User: Which surface does this minibinder cover on the MSP domain of Arabidopsis thaliana vesicle-associated protein 2-2?

Target: LLDIQPRTLQFAVDLKKQTSCVVQLTNTTHHYVAFKVKTTSPKKYCVRPNVGVVAPKSTCEFTVIMQAFKEPPPDMVCKDKFLIQSTAVSAETTDEDITASMFSKAEGKHIEENKLRVTLV

Starting binder: LLFLFNALKEMKQMFRGIANSGLSKSSKLKKLQDIQESMKFYLQDQMEEMEEEGVKNAKEIYEIFMKKLDEMYKEFEKIILN

Folding the sequences together gives this model.
Amino acid sequence: LLDIQPRTLQFAVDLKKQTSCVVQLTNTTHHYVAFKVKTTSPKKYCVRPNVGVVAPKSTCEFTVIMQAFKEPPPDMVCKDKFLIQSTAVSAETTDEDITASMFSKAEGKHIEENKLRVTLV
Amino acid sequence: LLFLFNALKEMKQMFRGIANSGLSKSSKLKKLQDIQESMKFYLQDQMEEMEEEGVKNAKEIYEIFMKKLDEMYKEFEKIILN
């Protein structure tokens, strides 16, 4: 449903300031596509926006902001991941209409999931 | 298993901070729900890692922690709505 770039998020290790990464979402279909973003580490990251609707043949973005480290990680290894859930929606769907149940597979909906990984530089 | 208990402890601290904040009830509930959804993703990811490492009861561990997560969410939901 969505083409997602980049597939791996790079964050500079900074002890004084937050760092950020921008993710591009491209809808190559003729449908409106809703998305929701989750992280394995909600204390560490702020995602803005974490929900949205992408019009047919259109691109949008979200930004991931990582909190500053109190001290350098010992091995520069980060196991944090992000999950992007996407599903086709009606043209009348707005960002305010997006709920958690829209991404539930229990109602026979087609939900696509994409995982993004993190590297530290 | 200690890392899973630590993760739930951190989530409880986040829930407590949200409940005690000056946000509206609807904003508090939205933030609780967002955090819960992310923690479900974390637990699923951890179950998959345990299976890859050969842990035979990975699914049982996952279900136990999913239940603990749901109980914690309902507890704080009640606090916020009160």

Model: It covers a lysine-rich patch of strands and loops, mainly using its second helix. The structures and effects described here come from a prediction model, not from measurement, and real binding may differ.

Binder Phe41 lies against target Lys38, Thr39, Thr40, Lys81, Phe82 and Leu83. On either side, binder Asp34 and Glu37 form salt bridges with target Lys36, while binder Asp45 and Glu48 pair with target Lys81 and Lys115, respectively.

User: With that design as the reference, what does Ser38Asn do? The serine touches target Thr39 and Pro42 and hydrogen-bonds to the Thr39 backbone.

Model: The variant ranks about the same, so the reference stays. Asparagine keeps the hydrogen bond and rests against target Lys38 and Pro42. Elsewhere, gains and losses may cancel: binder Glu49 pairs with target Lys81, for example, while binder Met14 and Met39 leave target Pro42.

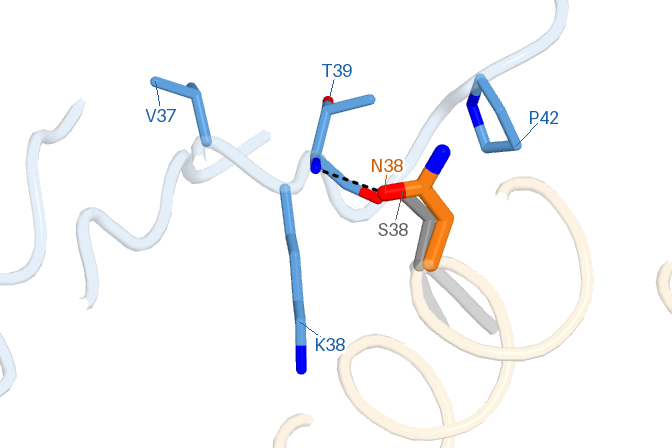
Ser38Asn is shown with the old side chain in gray, the new one in orange, and target Val37, Lys38, Thr39 and Pro42 in blue. These views use one predicted model apiece and draw its polar contacts as dashes; the text goes by what most predictions agree on, which may be fewer bonds.

User: What about Asp34Tyr with Glu37Gln? Both acids pair with target Lys36; Asp34 also hydrogen-bonds to target Asn50, and Glu37 touches target Lys38.

Model: Predicted binding is essentially unchanged, and neither is kept. The tyrosine meets target Val47 and Asn50 and hydrogen-bonds to the backbone of target Tyr45, while the glutamine bonds to target Lys38. These contacts may offset the lost salt bridges.

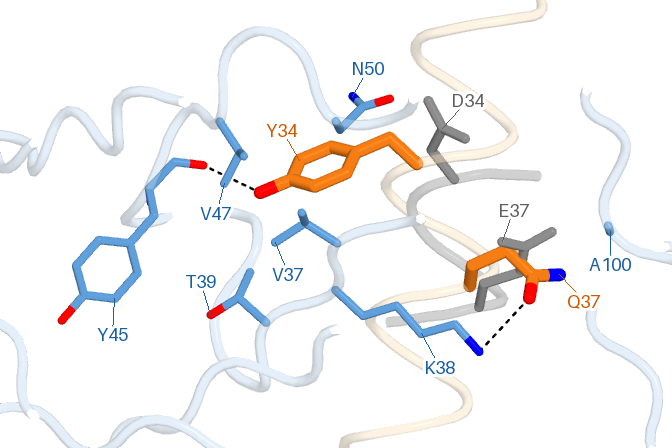
Asp34Tyr and Glu37Gln appear with target residues including Lys38, Tyr45, Val47 and Asn50.

User: And Ile35Val with Met50Leu? Ile35 only grazes target Pro42, and Met50 has no lasting contact.

Model: The pair is predicted to be harmless but is not carried forward. Neither new side chain holds on to the target, and such conservative changes probably matter little, although some surrounding contacts shift.

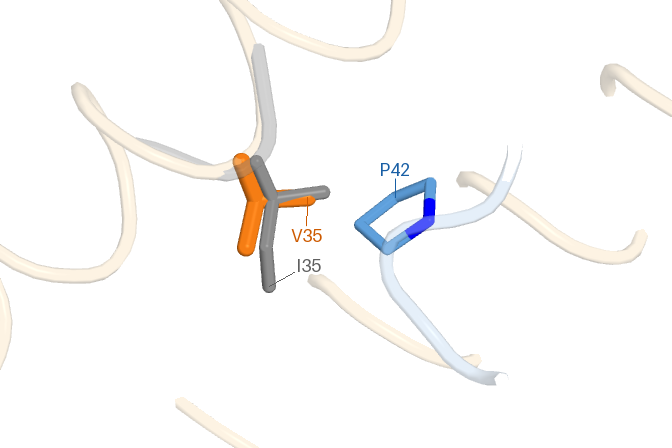
Ile35Val is shown near target Pro42.

User: What does Glu37Gln do alone, replacing the acid that lies against target Lys36 and Lys38?

Model: It ranks level with the reference, which stays. Glutamine touches both lysines and target Ala100, and hydrogen-bonds to Lys38. This position's salt bridge to Lys36 therefore seems replaceable.

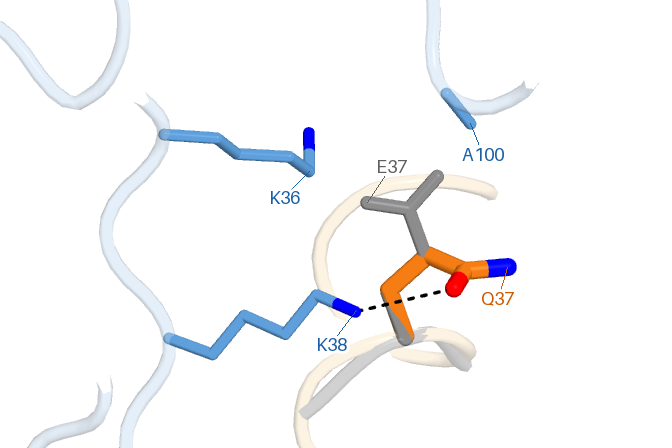
Glu37Gln appears with target Lys36, Lys38 and Ala100.

User: How about Ser38Asp with Phe76Tyr? The serine bonds to the backbone of target Thr39, while Phe76, in the third helix, is off the interface.

Model: Predicted binding is far weaker, and both are dropped. No reliable bound arrangement emerges, so there are no contacts to explain the loss, and this variant alone cannot separate the mutations.

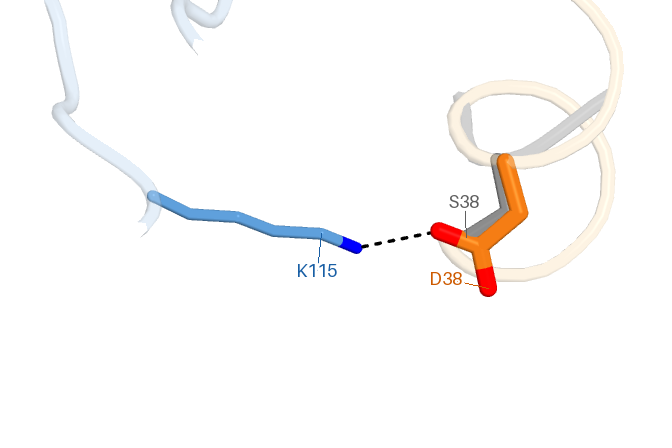
Ser38Asp is shown with target Lys115, with the old binder laid onto the new pose.

User: What happens with Leu2His and Glu71Lys? They sit in the first and third helices, and neither old residue engages the target.

Model: This variant ranks better and becomes the reference. The new residues do not engage the target either, so contacts leave the gain unexplained. An effect on the binder's own fold is possible, but neither mutation can be credited separately.

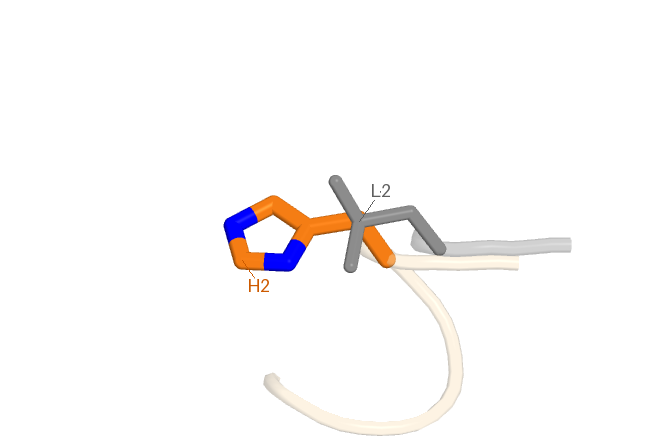
Leu2His is shown with no target residue close enough to draw.

User: On that reference, what about Ser38Asp with Ile64Met? Ser38 still meets target Thr39 and Pro42, and Ile64, in the third helix, has no stable target contact.

Model: Together they are predicted to be harmless, and the reference stands. Aspartate preserves the serine's contacts, including the backbone hydrogen bond, and the methionine makes none. Binder Glu37 switches its salt bridge from target Lys36 to Lys38. Since aspartate can fit here, suspicion for the earlier loss falls on Phe76Tyr, although the two backgrounds differ.

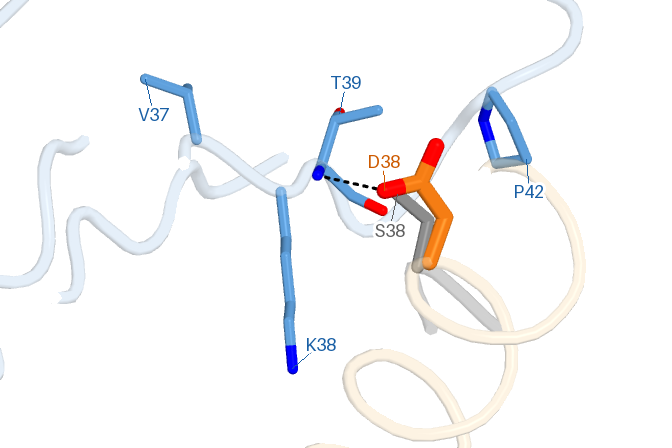
Ser38Asp appears with target Val37, Lys38, Thr39 and Pro42.

User: And Ser38Glu with Phe41Trp? Ser38 bonds to target Thr39, and Phe41 spans the target segments Lys38 to Thr40 and Lys81 to Leu83.

Model: The pair is predicted to weaken binding greatly and is discarded. The binder cannot be placed with confidence. Both side chains grow, so crowding at the center of the interface is plausible, though either could be responsible.

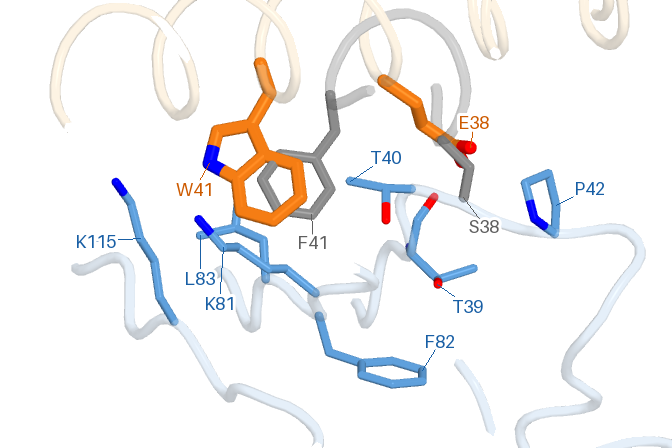
Ser38Glu and Phe41Trp are shown with target residues including Thr39, Pro42, Lys81 and Leu83.

User: What about Glu10Trp with Tyr42Gln? Glu10, in the first helix, brushes target Lys43, and Tyr42 rests on target Thr40.

Model: The variant ranks far worse and is set aside. Its bound position is uncertain. Losing the aromatic ring against Thr40 may be costly, but so may placing a bulky tryptophan where an acid lies near a lysine.

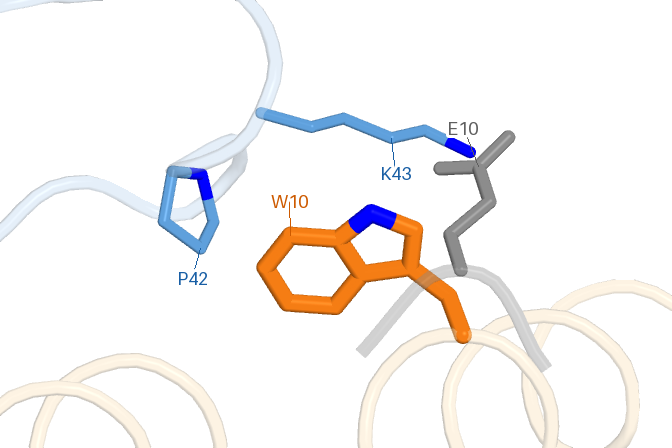
Glu10Trp appears with target Pro42 and Lys43.

User: How do Met14Arg and Tyr42Ser fare? Met14 reaches from the first helix to target Pro42 and Lys43, and Tyr42 covers target Thr40.

Model: Predicted binding is much weaker, so neither is adopted. Again there is no dependable complex to inspect. Both variants that remove Tyr42 fare badly, hinting that its ring matters, but neither isolates it. Arginine could also disturb the methionine's nonpolar packing and repel target Lys43.

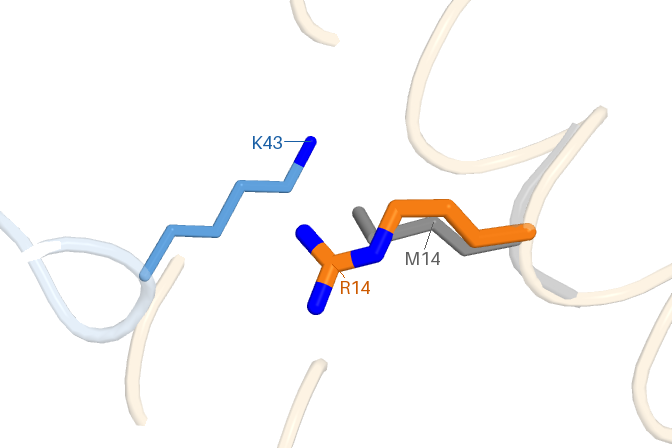
Met14Arg is shown with target Lys43, with the old binder laid onto the new pose.

User: What does Lys31Ala do? This second-helix lysine has no regular partner on the target.

Model: It makes no appreciable difference to the ranking and is not kept. Alanine has no partner either, which suggests that the long, charged side chain contributes little here.

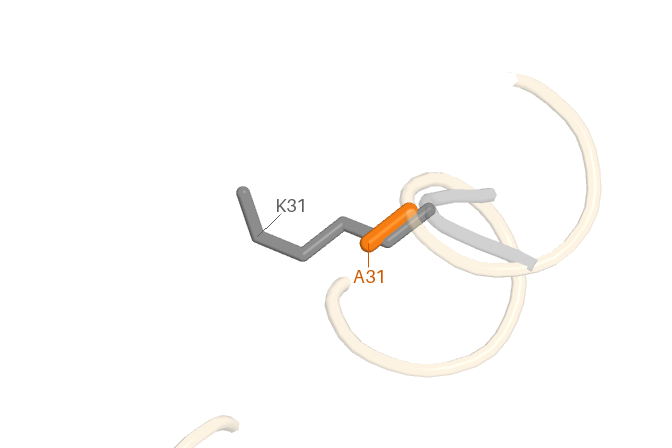
Lys31Ala is shown with no target residue within drawing range.

User: And Lys30Asp with Ser38Asp? Binder Lys30 sits near the like charge of target Lys36, and Ser38 contacts target Thr39 and Pro42.

Model: The combination is predicted to be slightly helpful, and both enter the reference. Binder Asp38 retains the serine's packing and backbone hydrogen bond, while Asp30 forms no persistent contact. The close pair of lysines is gone, but that does not establish the cause of the gain, since two positions change together.

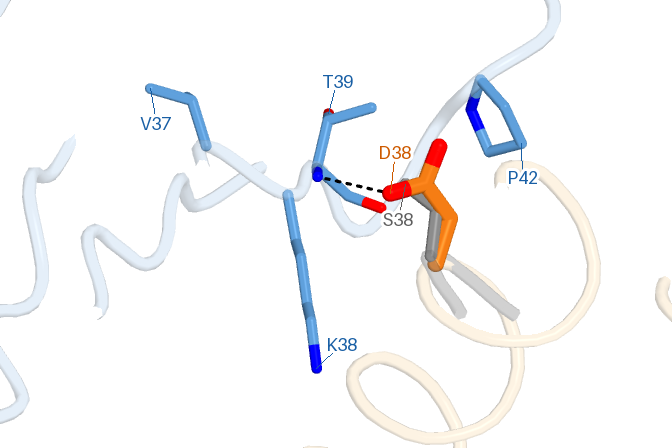
Ser38Asp is drawn beside target Val37, Lys38, Thr39 and Pro42.

User: What about Phe41Trp with Asp45Trp? Phe41 sits between the target segments around Thr39 and Phe82, and Asp45 forms a salt bridge with target Lys81.

Model: This ranks far below the reference and is dropped. No trustworthy pose results. Two large rings may overfill the site, and tryptophan cannot replace the salt bridge. Phe41Trp is now common to two large losses, though always alongside another mutation.

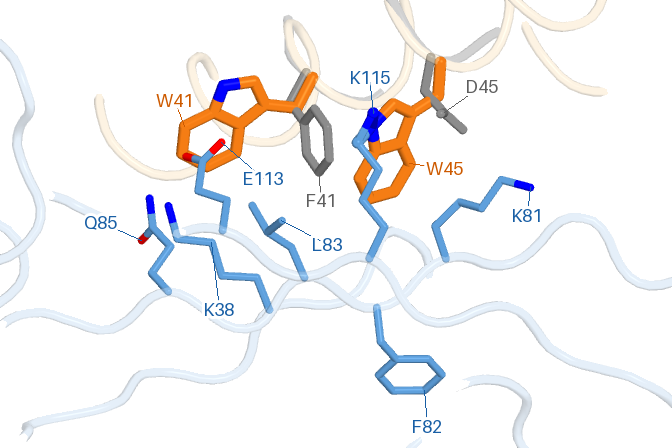
Phe41Trp and Asp45Trp appear with target residues including Lys38, Lys81, Leu83 and Lys115, with the old binder laid onto the new pose.

User: What happens with Asn6Pro and Asp30Arg? Neither old residue, in the first and second helices respectively, keeps contact with the target.

Model: Predicted binding stays about the same, and the reference is unchanged. Neither replacement engages the target, although binder Glu10, Ile35 and Glu37 gain contacts with target Lys43, Pro42 and Ala100, respectively. Proline often strains a helix, so opposing effects could be hidden here.

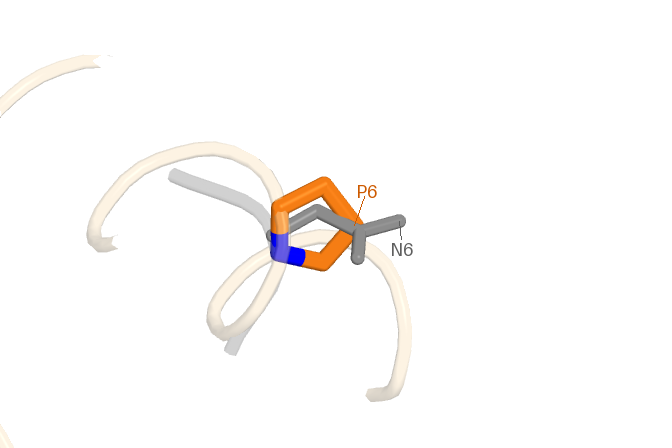
Asn6Pro is shown with no target residue near enough to include.

User: And Asp30Arg alone, replacing that same aspartate with no target partner?

Model: It is predicted to strengthen binding slightly and joins the reference. Arginine makes no lasting contact, though binder Glu37 now touches target Ala100. A positive residue outranking a negative one argues against simple charge repulsion at this position, and the cause remains unclear. The comparison also suggests that Asn6Pro carries a small cost.

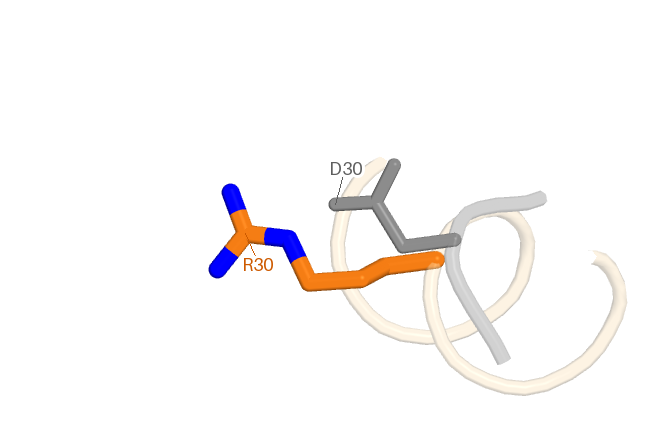
Asp30Arg is shown with no target residue close enough to draw.

User: What about Gln13Glu with Glu63Ala? Gln13, in the first helix, skims target Lys43, while Glu63, in the third, is off the interface.

Model: The ranking hardly moves, and neither is retained. The new glutamate also only skims Lys43, probably too loosely for its charge to help, and binder Glu37 loses its contact with target Ala100.

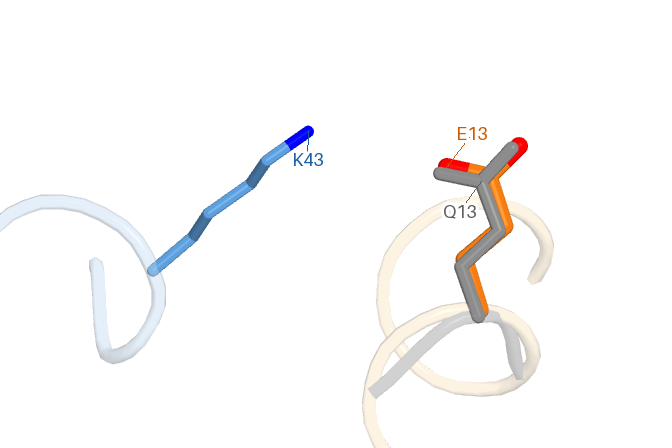
Gln13Glu appears with target Lys43.

User: Which design ranks best overall?

Model: The design carrying Leu2His, Lys30Arg, Ser38Asp and Glu71Lys relative to the start. It ranks far better than the starting binder, and its interface is predicted with confidence. Only Asp38 among these consistently touches the target, so direct contacts explain little of the improvement.

Final binder: LHFLFNALKEMKQMFRGIANSGLSKSSKLRKLQDIQEDMKFYLQDQMEEMEEEGVKNAKEIYEIFMKKLDKMYKEFEKIILN

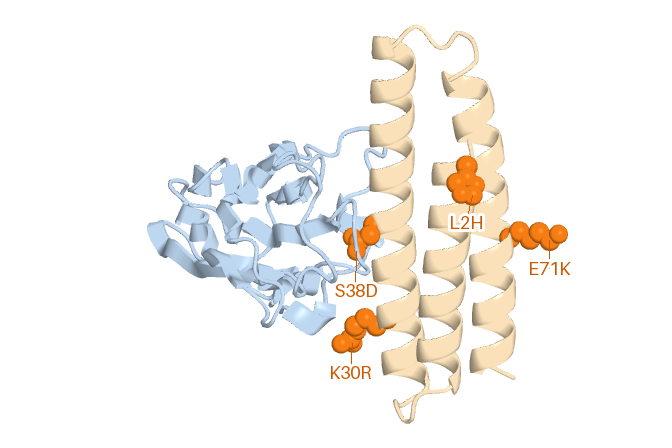
The whole final complex is shown with the target in pale blue, the binder in pale orange, and the side chains that differ from the start as orange spheres.

User: What does this target want from a binder?

Model: The predictions favor a helix with an aromatic center and acidic flanks. Binder Phe41 lies between the target segments around Thr39 and Phe82, Tyr42 covers target Thr40, and Met14 and Met39 supply nonpolar packing against target Pro42. Binder position 38 suits a compact polar side chain that can hydrogen-bond to the backbone of target Thr39, as serine, asparagine and aspartate all do.

Binder Asp45 and Glu48 complement target Lys81 and Lys115, though their individual contributions are untested. Positions 34 and 37 accept either acids or the neutral hydrogen-bonding residues tried there.

The predictions disfavor variants that enlarge Phe41 together with a neighbor, or that replace Tyr42 with a smaller polar residue while altering Glu10 or Met14. Phe76Tyr also warrants caution. All these warnings come from paired mutations, so they apply most firmly to the combinations.